# Mutations in a minibinder against the putative N-acetyltransferase YjaB

Target, YjaB from Actinomycetes: MTSSPRHDADLAGRPETPRVRRATAADGEAVTAVFLASRAAALPYLPRLHSDEQTRAWIEAVVLPGSTVWVAELGDPAEVVGFAALDGTVLDHLYLRPDVRRRGIGTALLETVREASPGRLSLHVFQRNTGARAFYERHGFLAGEFDDGSRNEENEPDVTYHWTAG

Starting 66-residue minibinder: MKEEIIKKLEKLIKEHPDQSFFLYYLLRRFASKESFFRKRFEVILEFFKEVNPDIYEALEEIRDLI

The site on the target combined a largely nonpolar helical surface (W58, A61, V62, P65), strands bearing D87, V90, D92, H124 and D158, and a loop spanning R151 to E153. The binder met it mainly through helices 2 and 3, with aromatic side chains on the helical surface and arginines at the aspartates.

All structures and binding effects are model predictions, and experiments might show otherwise. Each mutant was made from, and compared with, the baseline, meaning the best design up to that point.

## 1. F21Y, Y24H, L27Y, R29Y

Four changes were made to binder helix 2: F21Y, Y24H, L27Y and R29Y. The predicted outcome for binding was a decline. In the baseline, F21 lay against target H50, T55 and W58, Y24 and L27 rested on the target's R151 loop, and R29 formed a salt bridge with target D92. The mutant could not be placed reliably. Losing that charge pair may have mattered, but no mutation was isolated.

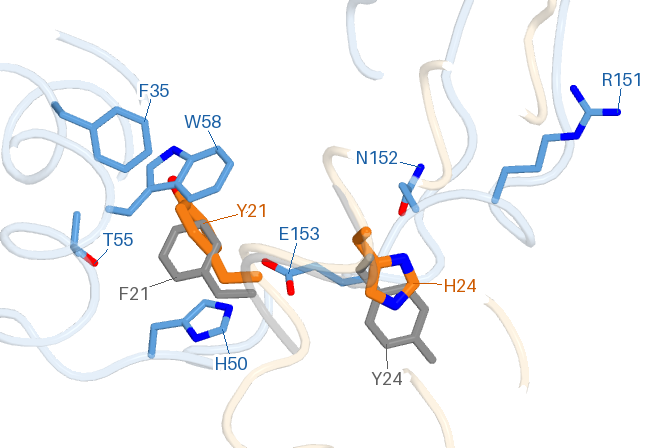
Binder F21Y and Y24H near target H50, W58, N152 and E153, with old side chains gray, new ones orange and target residues blue. These views use one predicted model apiece and draw its polar contacts as dashes; the text goes by what most predictions agree on, which may be fewer bonds.

## 2. F21Y, S32T, P53E

Following F21Y, S32T and P53E, the target was predicted to be bound about as well as by the baseline. Y21 kept the phenylalanine's contacts and added target Q54. Loop residue T32, larger by a methyl group, packed against target H124, which serine had only grazed. Position 53, in helix 4, made no lasting target contact in either form. None of these mutations was kept.

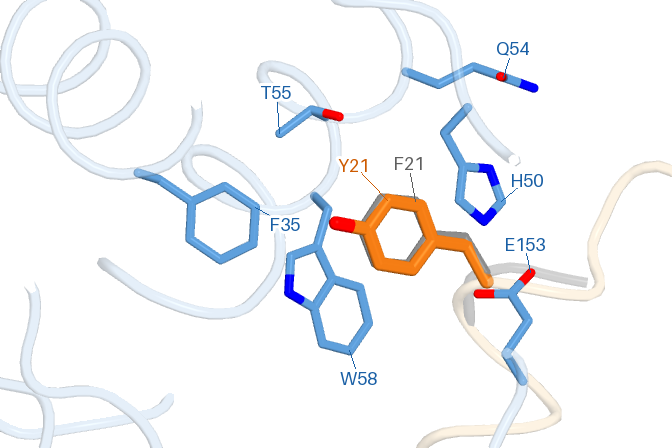
Binder F21Y beside target H50, Q54, T55 and W58.

## 3. R40N

The R40N mutant was judged an impaired binder in the prediction. From helix 3, R40 had lain along target V63, G66 and D87, with a hydrogen bond to S67 and a salt bridge to D92. No dependable pose emerged for the mutant. Short, neutral asparagine probably could neither reach these partners nor complement their negative charge.

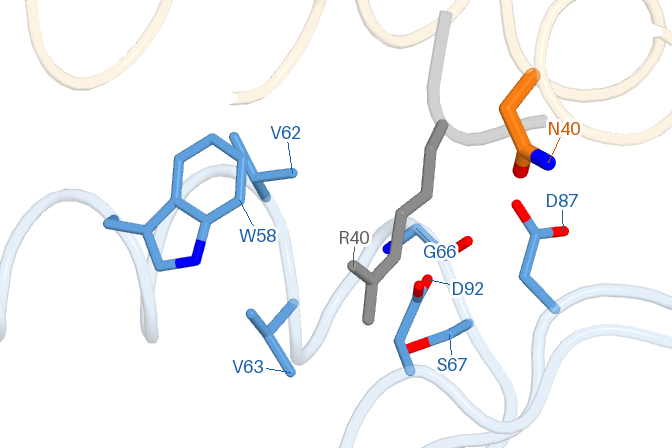
Binder R40N, laid onto the baseline pose, with target G66, S67, D87 and D92.

## 4. D18L, F21Y, R28A, S32E

Modelled with the target, the mutant carrying D18L, F21Y, R28A and S32E was seemingly a weaker binder. Binder loop residues D18 and S32 had only brushed target Q54 and H124, respectively. F21 had rested by target W58, and R28 had bonded to target H124 and D158. The new pose was uncertain. Removing a positive charge while adding a negative one may have suited the acidic strands poorly, although the four effects could not be separated.

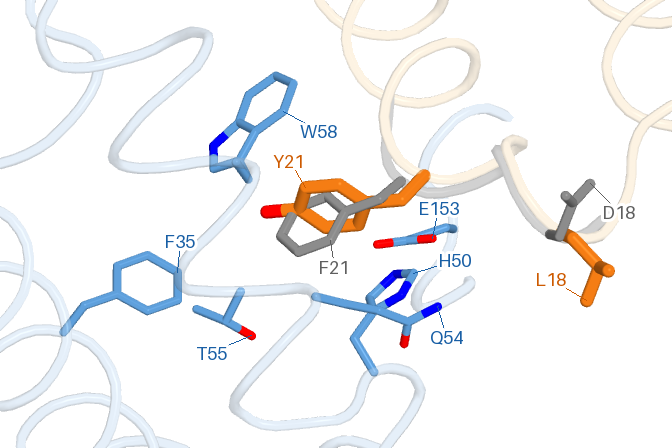
Binder F21Y and D18L, laid onto the baseline pose, with target H50, Q54, T55 and W58.

## 5. F21Y, Y24H, S32H

The binder bearing F21Y, Y24H and S32H was predicted to engage the target about as tightly as the baseline. Y21 left target T55 and gained a backbone hydrogen bond with E153. H24 preserved the packing on target N152 and E153, and H32 traded a glancing contact with target H124 for one with D147. Elsewhere, binder Y25 lost its hydrogen bond to target D92. Gains and losses may have cancelled, and the baseline stood.

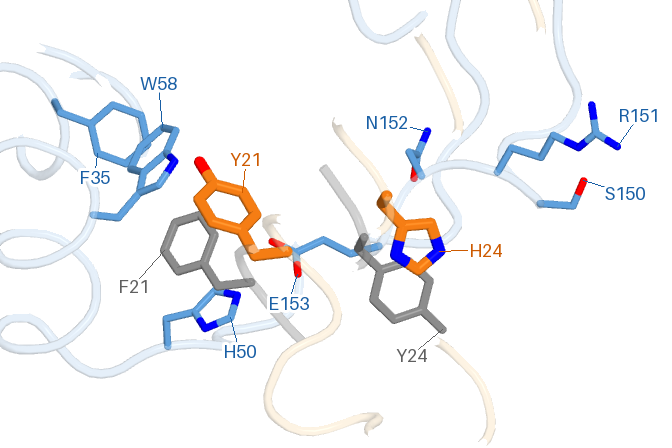
Binder F21Y and Y24H among target H50, W58, N152 and E153.

## 6. F47D

The binder was altered by F47D, and its modelled grip on the target loosened. F47, in helix 3, had covered target A61, whereas the mutant had no well-defined placement. Aspartate presumably removed nonpolar packing and put a charge where a methyl group could not compensate for it.

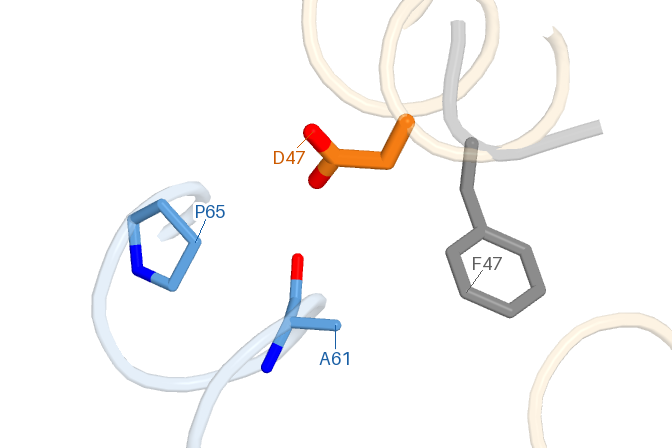
Binder F47D next to target A61 and P65.

## 7. F21Y

A single change was made, F21Y, and predicted binding was essentially unchanged. The ring stayed on target H50 and W58 and exchanged T55 for E153, with which it made a backbone hydrogen bond. Binder Y25 and R28 gained polar contacts with target D87 and D147, respectively, while binder I6 and R40 lost some packing. The site appeared to tolerate the hydroxyl, and the starting design remained the baseline.

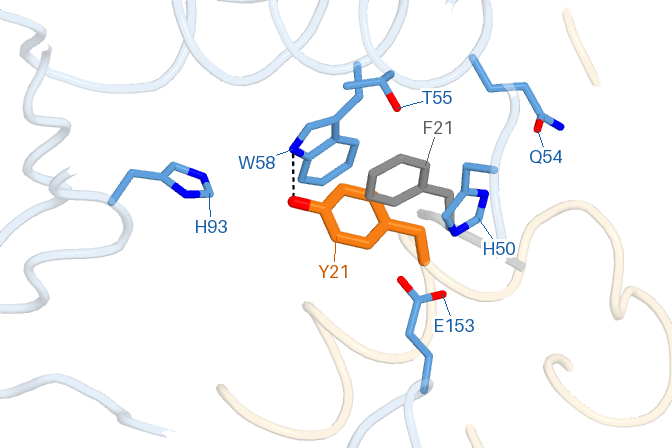
Binder F21Y with target H50, T55, W58 and E153.

## 8. R28T

Following R28T, the target was expected to be bound about as well as before. Threonine gave up the hydrogen bond to target H124 and the salt bridge to D158, and only skimmed R151 and N152. The contacts did not explain why this cost so little, though exposed charge pairs often gain little over contact with water. R28 was retained.

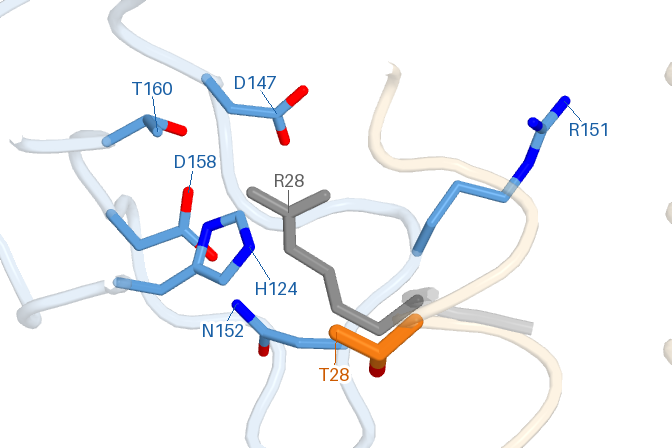
Binder R28T near target H124, R151, N152 and D158.

## 9. F37H

The computed verdict on F37H was an equivalent binder. In the binder loop before helix 3, F37 had lightly touched target D87, whereas histidine settled against G88. Binder Y25 gained a hydrogen bond to target D87 and binder E34 reached target S122, but binder I6 and R40 lost some packing. The mutation was not carried forward.

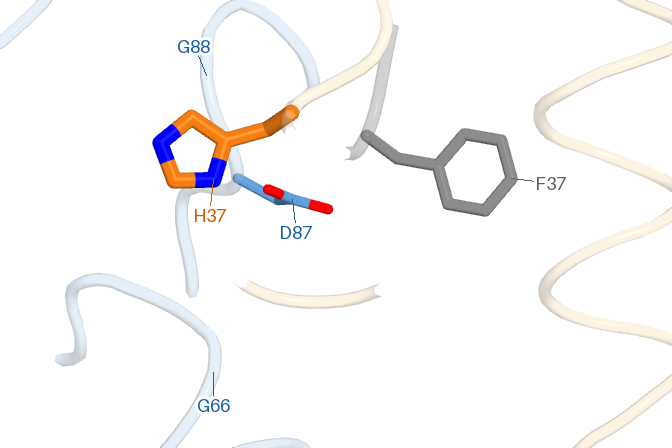
Binder F37H beside target G66, D87 and G88.

## 10. R40K

Modelled in complex with the target, the R40K mutant appeared to be a far stronger binder. Lysine kept the hydrogen bond to target S67 and the salt bridge to D92, and lay against V62 instead of V63. Its compact charged tip may have fitted this acidic spot better than arginine's broad guanidinium group, though the modest contact changes did not account for so large a gain. This mutant became the baseline.

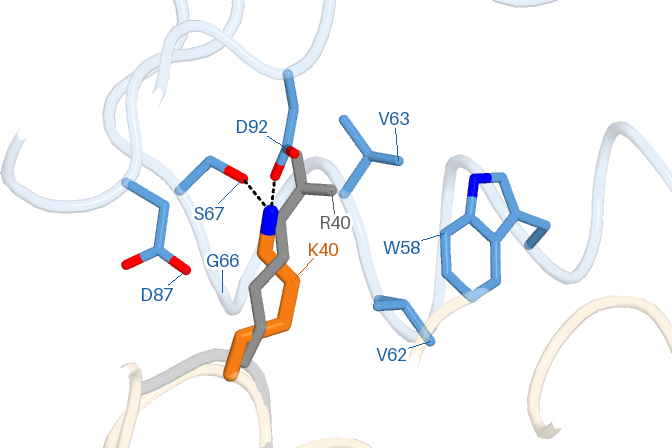
Binder R40K among target V62, V63, S67, D87 and D92.

## 11. L27Y, K39I, I44W

The binder bearing L27Y, K39I and I44W was predicted to engage the target far less tightly than the baseline. L27 had contacted target R151, K39 target G66, and I44 target W58 and V62. No trustworthy pose was obtained. Tryptophan may have crowded the nonpolar interface, but either of the other mutations could have contributed.

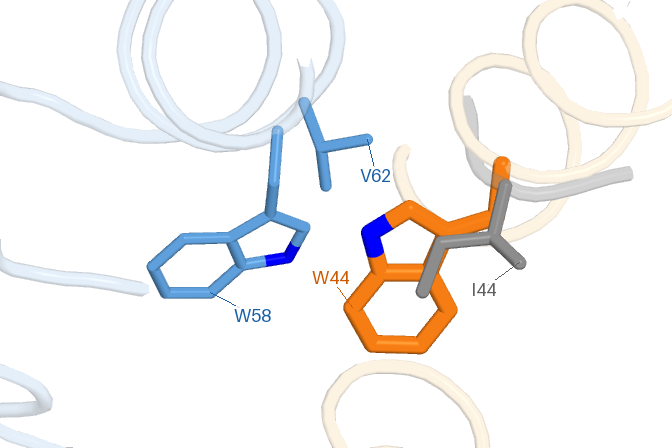
Binder I44W with target W58 and V62.

## 12. K40Y

The binder was altered by K40Y, which greatly loosened its predicted grip. The mutant could not be positioned with confidence. A rigid, neutral ring could not replace lysine's salt bridge to target D92. Together with R40N, this suggested that the position needed a positive charge on a long, flexible side chain.

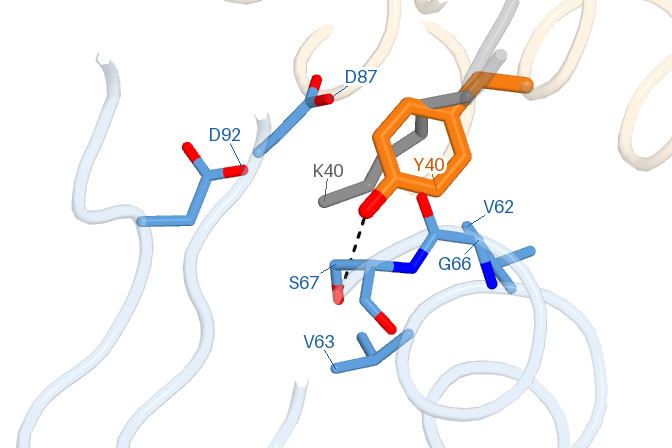
Binder K40Y near target V62, S67, D87 and D92.

## 13. F22Y

One change was made to helix 2, F22Y, and the predicted outcome was improved binding. Tyrosine rested on target W58 and V62 just as phenylalanine had. The aromatic packing was thus preserved, but no new contact explained the benefit of the hydroxyl. Y22 joined K40 in the baseline.

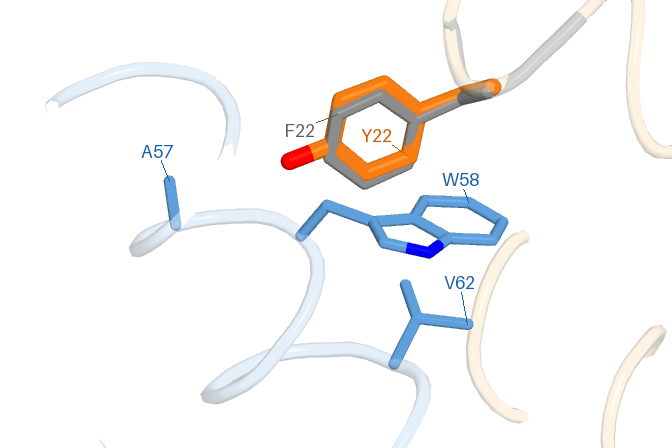
Binder F22Y beside target A57, W58 and V62.

## 14. S20G, E34L, S35P, F47Y

Following S20G, E34L, S35P and F47Y, the target was predicted to be bound better than by the baseline. In the binder loop, E34 had contacted target S122 and H162, whereas L34 spread across target V90, S122, H124 and T160. P35 also met target V90, where serine had no steady partner. G20 lost serine's hydrogen bond to target E153, and Y47 stayed on target A61. A stiffer, more nonpolar loop plausibly suited the strand surface, although no mutation was tested alone. All four were kept.

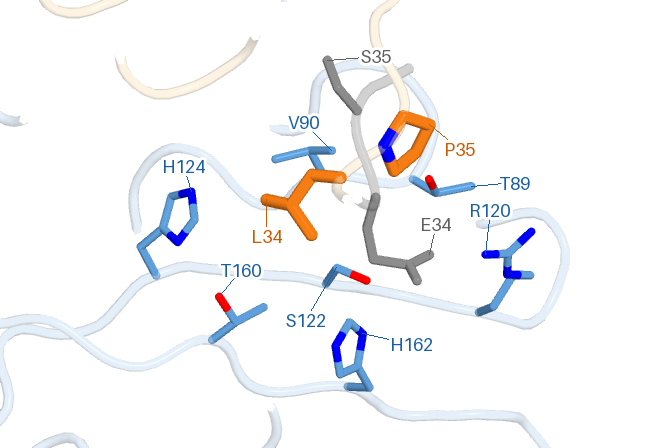
Binder E34L and S35P with target V90, S122, H124, T160 and H162.

## 15. F37T

The F37T mutant was rated an equivalent binder by the model. In this baseline, F37 lay across target D87, G88 and T89. Threonine contacted only D87 but hydrogen-bonded to it, and binder K39 gained a hydrogen bond to the backbone of target P65. These polar contacts may have offset the lost packing. F37 stayed.

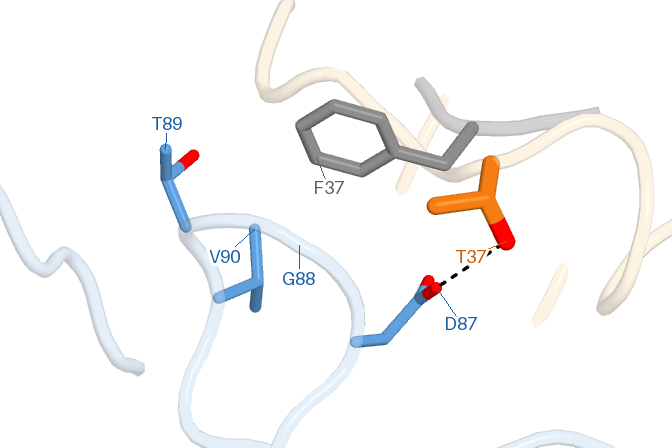
Binder F37T near target D87, G88, T89 and V90.

## 16. M1S, F21Y, E57K

Modelled with the target, the mutant carrying M1S, F21Y and E57K was seemingly a stronger binder. Y21 retained the packing on target F35, H50, Q54, T55 and W58 and added a hydrogen bond to T55. Binder positions 1, at the N-terminus, and 57, in helix 4, had no persistent target contact before or after. The new bond may have helped, but F21Y alone had been neutral in the starting design, so the changed background or the other mutations may have mattered. All three were kept.

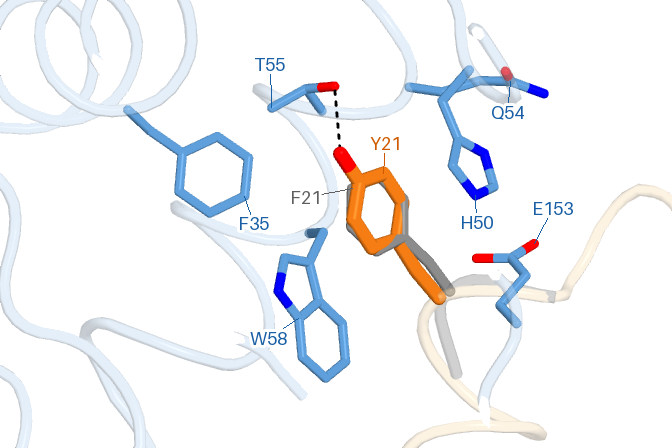
Binder F21Y among target F35, H50, Q54, T55 and W58.

## The final design

Mutant 16 was the best overall and was predicted to bind far better than the starting design. It carried M1S, S20G, F21Y, F22Y, E34L, S35P, R40K, F47Y and E57K, and its interface was modelled with confidence.

Final sequence: SKEEIIKKLEKLIKEHPDQGYYLYYLLRRFASKLPFFRKKFEVILEYFKEVNPDIYKALEEIRDLI

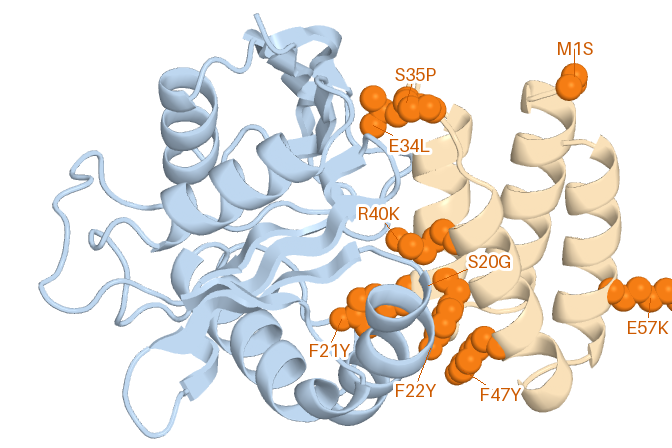
The final complex, with the target pale blue, the binder pale orange and side chains that differ from the start as orange spheres.

## What the target wants from a binder

The predictions most clearly favored a long, positive side chain at binder position 40, facing target S67, D87 and D92, with lysine well ahead of arginine. Binder Y25 and R29 bonded to the same aspartates, though neither was mutated alone. On the target's helical surface, the favored design placed aromatic rings at binder positions 21, 22 and 47, with tyrosine preferred at 22, and aliphatic residues at 43 and 44. Nonpolar L34 and P35, over target V90, belonged to a favorable combination. Binder positions 28 and 37 tolerated smaller polar residues.

The predictions disfavored the neutral residues tried at position 40 and aspartate at 47. Less certainly, because these came with other mutations, they also argued against removing the charge at 29 or adding bulk at 27 and 44.